The starting design is a nanobody that sits against the helices of a CARD domain-containing protein from Culicinae mosquitoes.

Target sequence: MADEVEEVYALLSRHRLTIIRELDQTNLIQILVKNSVINVEDEEQINSEVELEKRCDQLIEVVAKDGFEKFKQFCYAIETECSQLISDLINDKLSQSNEDSKEDTTALITDDYSMENGRTA

Starting nanobody, numbered sequentially rather than by an antibody scheme: DVQLQESGGGLVQAGGSLRLSCAASGSISSLDAMGWWRQAPGKEREFVARINNYGYTNLADSVKGRFTISIDSAENTLALQMNRLKPEDTAVYYCFAVLRRSYWGQGTQVTVSS

Backbone model:
């Protein structure tokens, strides 16, 4: 999972300025607490920072540390309330898919439901 | 591409200290972040520390107060100062860097004897 954590970190870091803007212009931290993406202790630590830039850096760490699972929760939570950020993240993922060539649709394939369920690693 | 080389590992008694270094092939100031993960025998990799290009640091709870991460821009190296080492810190320590994607070193062994 180390690669997954650092991949999420890299993605969020590329959008640091947009995240700072959302922290300033929306209730982003409250949205994340409401949706259980971050806990109250995380909220207190993020909000204890005076500088928005430091709040952003701490938020990125909290979201990235559990890799893809936490990142999905983050994206769902902001879908309607942080439109600039979600737009930037989607565009980046589309661009990354083109560079990485083989988008991994294996996990997203219509899935080998019941017929293939016995095929475990 | 960023090439990374760890050094400074070795054997130390519990309570002792070690300083790991990581050299990068490109300028560290151009990276988004650098840091360390570690892997103990039979376990999955565990996050240790990260420092980003703006100087913000994050350390795993298990090492807070004992480890310090820093960048020496003049020497173009990342350092991990490890104090009050415990046998539980025994692992291969991997340096990583982030620049649009992650890059990894080959690892350096740290063994803490009781």

The nanobody's CDR2 faces target Y9, R16, D57, Q58 and E61, while CDR3 runs past target E6, A10 and R14. Framework residues W37 and W104 cover the target's N-terminal end. All structures and binding changes here come from a prediction model, with nothing measured. Each variant is made from the current lead and compared with it, beginning with this design.

What does Y54D do in CDR2? It is predicted to weaken binding greatly. The tyrosine lies against target R16, and with aspartate the model cannot place the nanobody reliably. Although an acid could pair with arginine, it probably gives up useful ring surface and may be repelled by target D57.

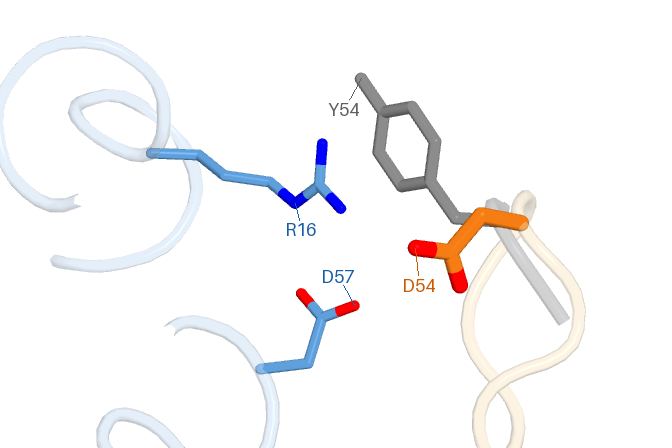
Y54D overlaid on the earlier pose near target R16 and D57, with the old side chain gray, the new one orange and target residues blue. Only one of the repeated predictions is pictured each time, with dashes for its possible hydrogen bonds; the text goes by what most predictions agree on, which may be fewer bonds.

What happens with R50E, also in CDR2? Predicted binding is sharply reduced. R50 forms salt bridges with target E6 and E61 and rests against target Y9. Glutamate would put a negative charge between those acids, which likely explains why no dependable pose emerges.

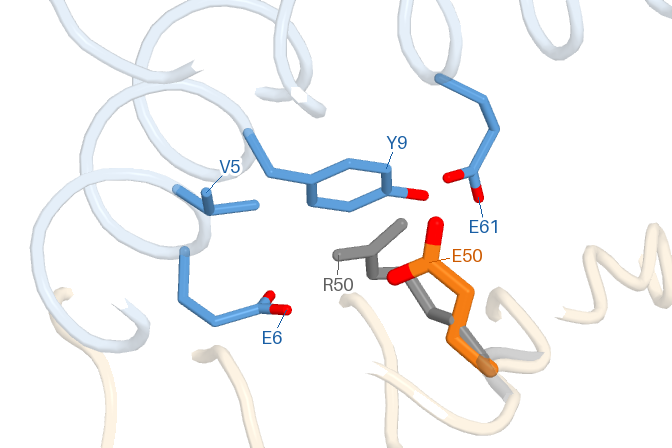
R50E overlaid on the earlier pose, with target V5, E6, Y9 and E61.

How does F96W fare in CDR3? It is predicted to bind much worse. Both rings touch target E6, but nanobody W104 loses its contact with that residue, and R100 its backbone hydrogen bond to target R14. Despite new contacts from nanobody D32 and N52, the larger ring may disturb the surrounding fit.

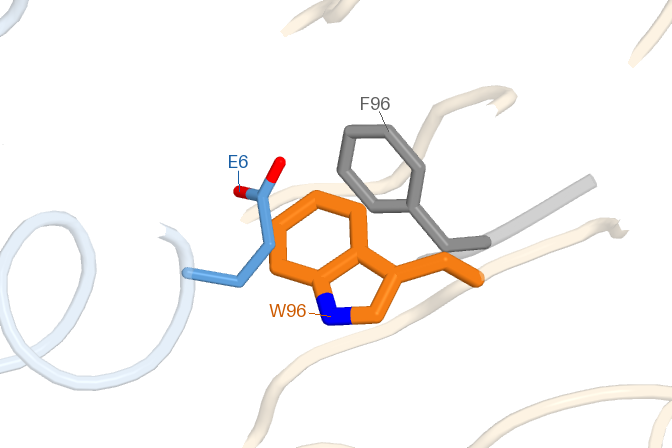
F96W beside target E6.

What about R50Y? This variant is expected to be a far weaker binder, and its placement is uncertain. Tyrosine offers a ring and a hydroxyl, but cannot replace arginine's salt bridges to target E6 and E61.

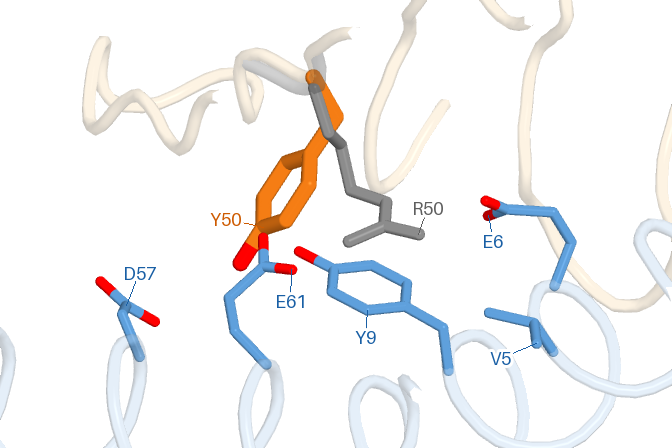
R50Y overlaid on the earlier pose, with target E6, Y9, D57 and E61.

What comes of N58Y in CDR2? Predicted binding is essentially unchanged. The asparagine's hydrogen bond to target E61 gives way to a ring lying against target Q58 and E61. The exchange seems roughly even, and the starting design remains the current lead.

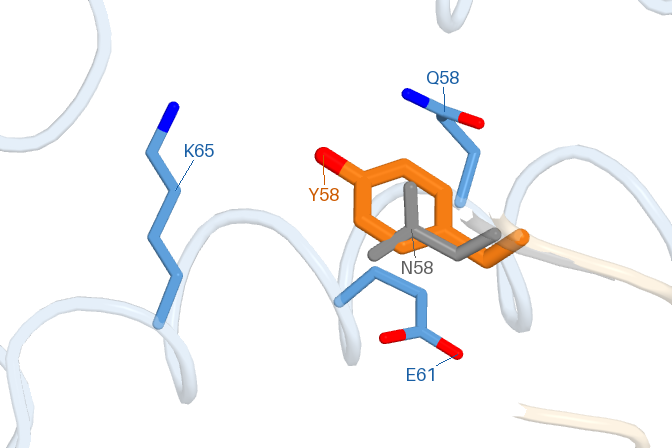
N58Y near target Q58, E61 and K65.

And R50F? It is predicted to destabilize the complex severely, leaving no trustworthy pose. Phenylalanine might cover target Y9, but it offers the flanking glutamates neither charge nor hydrogen bonds.

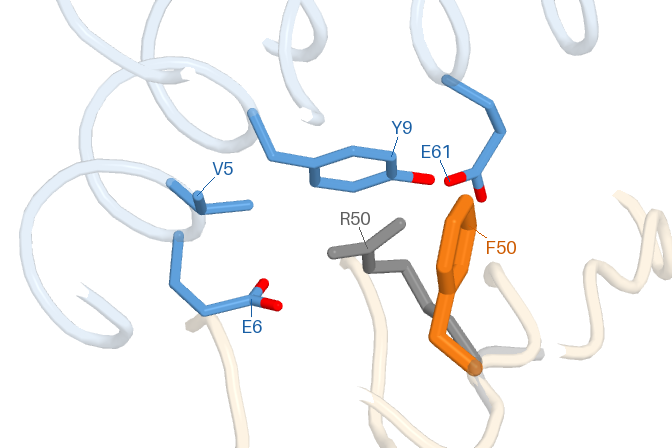
R50F overlaid on the earlier pose, with target V5, E6, Y9 and E61.

How does N58R compare? It is predicted to strengthen binding and becomes the current lead. Arginine lies against target E61 without the old hydrogen bond or a salt bridge, though its charge may suit this acidic patch. Elsewhere, nanobody D32 gains a salt bridge with target R14, and N52 switches its hydrogen bond from target D57 to Y9, so the benefit may be partly indirect.

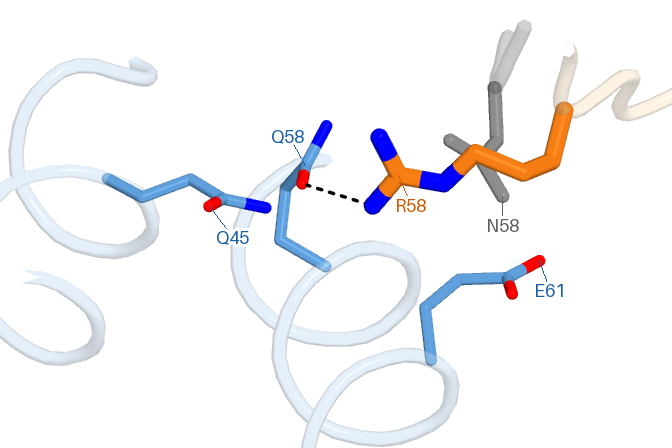
N58R near target Q45, Q58 and E61.

What follows from R58L? The variant is predicted to bind worse. Leucine touches target E61 just as arginine does, so the contacts alone do not explain the drop. Losing a positive charge beside an acid is a plausible cause.

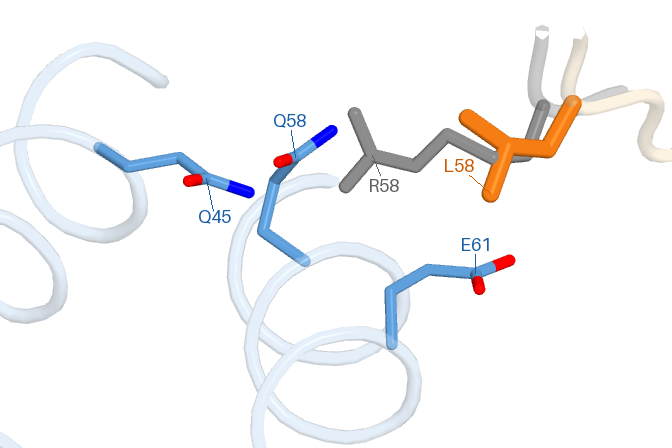
R58L near target Q45, Q58 and E61.

What is the effect of Y56R in CDR2? Predicted binding is reduced. The tyrosine spans target D57 and E61, whereas arginine forms a salt bridge with D57 and leaves E61. Nanobody R100 also loses a salt bridge with target E99. The ring's broad coverage seems more useful here than an added charge.

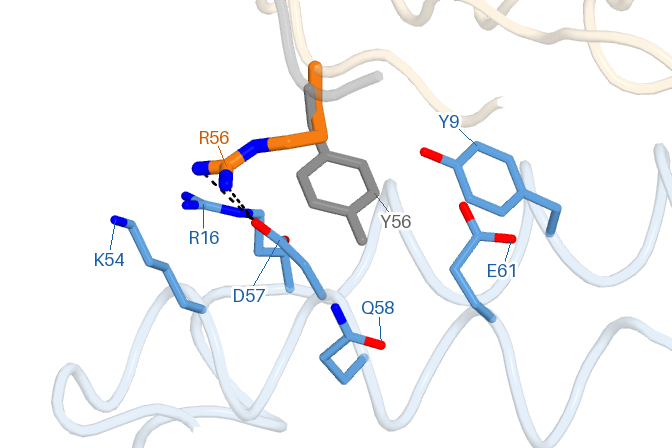
Y56R among target Y9, R16, D57, Q58 and E61.

Where does N52I, in the same loop, lead? It is predicted to weaken binding substantially. Isoleucine still touches target Y9 but cannot make asparagine's hydrogen bond to it. Nanobody D32 also comes away from target A10, and R100 from target E99. A small polar side chain probably helps seat this loop.

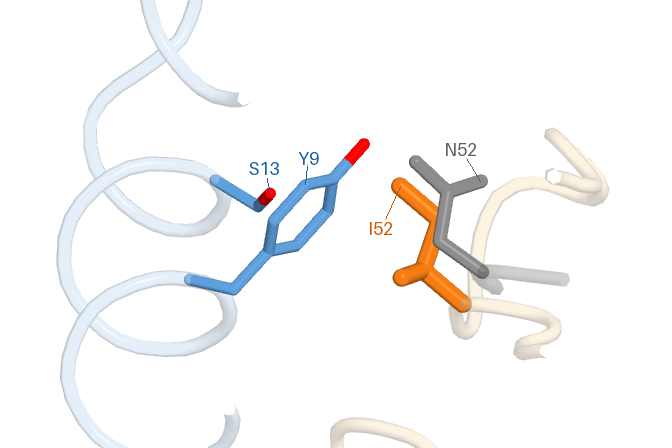
N52I beside target Y9 and S13.

What does R100T change in CDR3? The variant is expected to be a much weaker binder. Although R100 sits near the like charge of target R14, it forms salt bridges with target D92 and E99 and lies along target Q96. The short threonine only grazes R14 and Q96, and nanobody Y54 loses hydrogen bonds to target R16 and D57. Arginine's reach and charge apparently outweigh any repulsion.

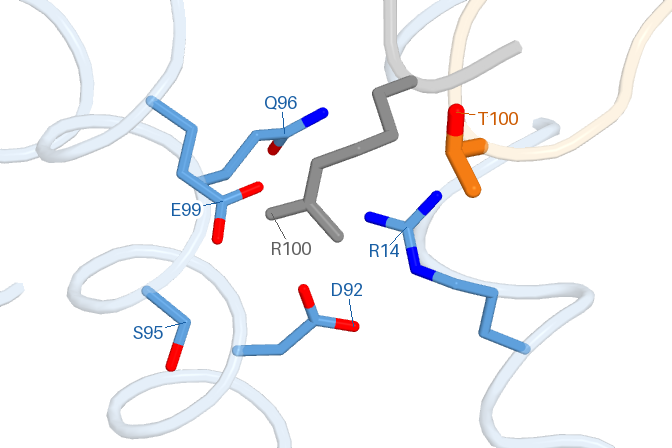
R100T with target R14, D92, Q96 and E99.

How about its neighbor, with L99N? Predicted binding is improved, and this variant, which retains N58R, becomes the current lead. Leucine has no consistent target contact, while the asparagine makes a backbone hydrogen bond to target R14. Nanobody V98 now touches target E7 and S102 hydrogen-bonds to target D3, although R100 loses its salt bridge to target E99. The mutation may let CDR3 settle more closely against the helix.

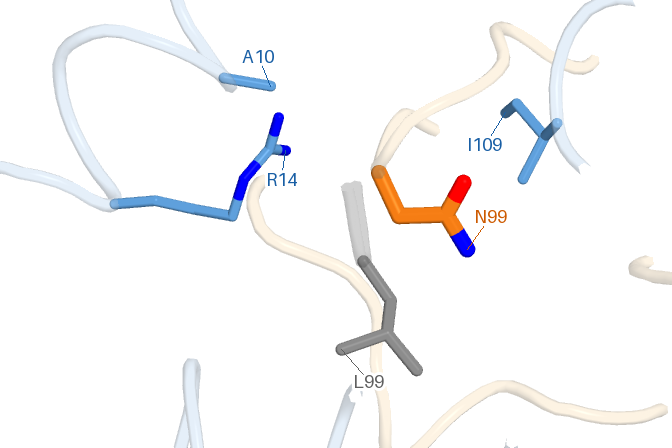
L99N near target A10, R14 and I109.

What does R50Y do on this background? It is again predicted to bind far worse, with no reliable placement. In the current lead, R50 still bridges target E6 and E61, and the arginine at nanobody position 58 apparently cannot stand in for it.

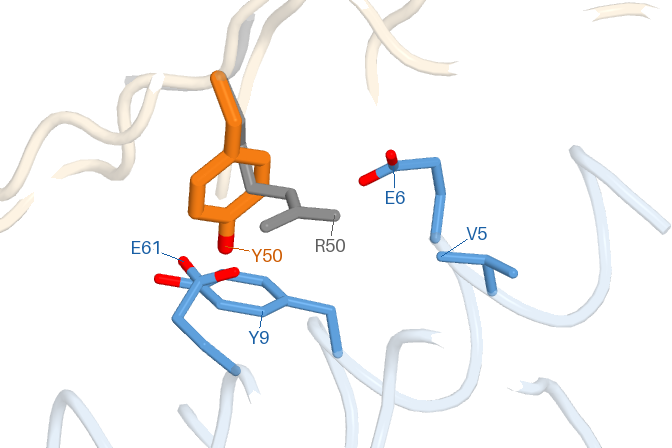
R50Y overlaid on the preceding lead's pose, with target V5, E6, Y9 and E61.

What results from F96G? It is predicted to destabilize the complex markedly. Glycine gives up the ring's contact with target E6, and the pose shifts. Nanobody R58 gains a salt bridge with target E61, but W37 loses its hold on target A2, V5 and E6. Together with F96W, this suggests that the space is sized for phenylalanine.

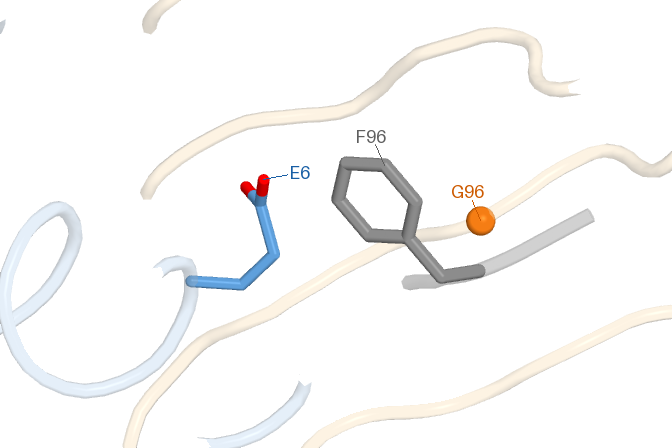
F96G beside target E6.

How does D32L in CDR1 turn out? Predicted binding stays about the same, and the current lead is kept. The aspartate touches target A10 and pairs with target R14, but leucine meets target K72 and C75 in a different pose. The similar outcome therefore does not show that the salt bridge is dispensable in the original pose.

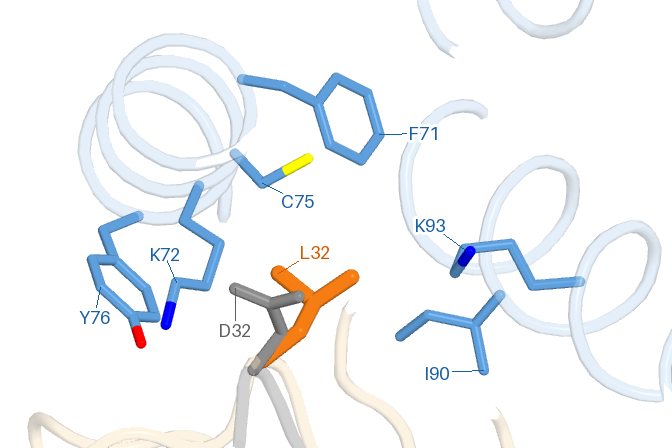
D32L with the earlier nanobody laid onto the new pose, near target F71, K72, C75 and Y76.

What does V98R bring to CDR3? Predicted binding is greatly reduced. Arginine keeps valine's contacts with target E6, E7 and A10 and adds a salt bridge to E7. However, nanobody S102 loses its backbone hydrogen bond to target E7, and Y54 its hydrogen bonds to target R16 and D57. The long side chain may unsettle a fit that compact valine allows.

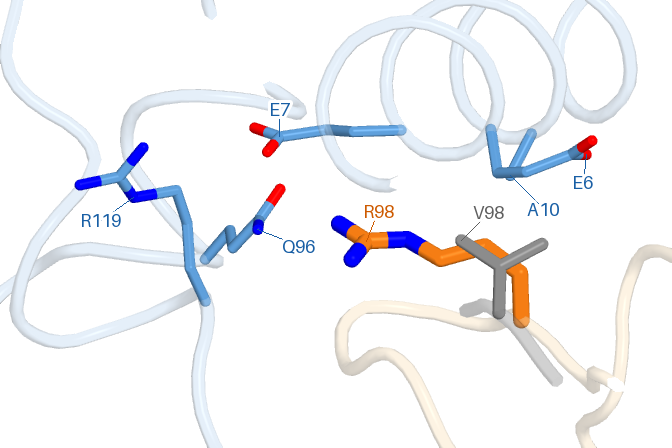
V98R among target E6, E7, A10, Q96 and R119.

The best design overall carries N58R+L99N. It is predicted to bind far better than the starting nanobody, with a confidently modelled interface.

Final sequence: DVQLQESGGGLVQAGGSLRLSCAASGSISSLDAMGWWRQAPGKEREFVARINNYGYTRLADSVKGRFTISIDSAENTLALQMNRLKPEDTAVYYCFAVNRRSYWGQGTQVTVSS

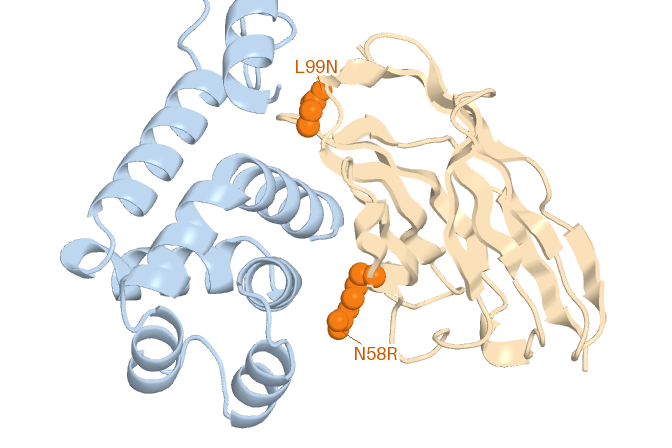
The whole final complex, with the target pale blue, the nanobody pale orange and the side chains that differ from the start as orange spheres.

The predictions favor a binder that meets this target's acids with well-placed positive charges. These are arginine at nanobody position 50 between target E6 and E61, at 58 beside target E61, and at 100 reaching target D92. They also favor tyrosines at nanobody positions 54 and 56 over target R16, D57 and E61, and asparagines at 52 and 99 by target Y9 and R14. Along the helix bearing target E6 and A10, nanobody F96 and compact V98 suit the space, with framework W37 and W104 alongside.

The predictions argue against an acid or an aromatic at nanobody position 50, an acid at 54, a hydrophobic replacement at 52 or 58, a much larger or smaller residue at 96, and a short one at 100. They also discourage adding arginine simply because an acid is near: at nanobody positions 56 and 98, a new salt bridge comes with lost contacts and weaker predicted binding.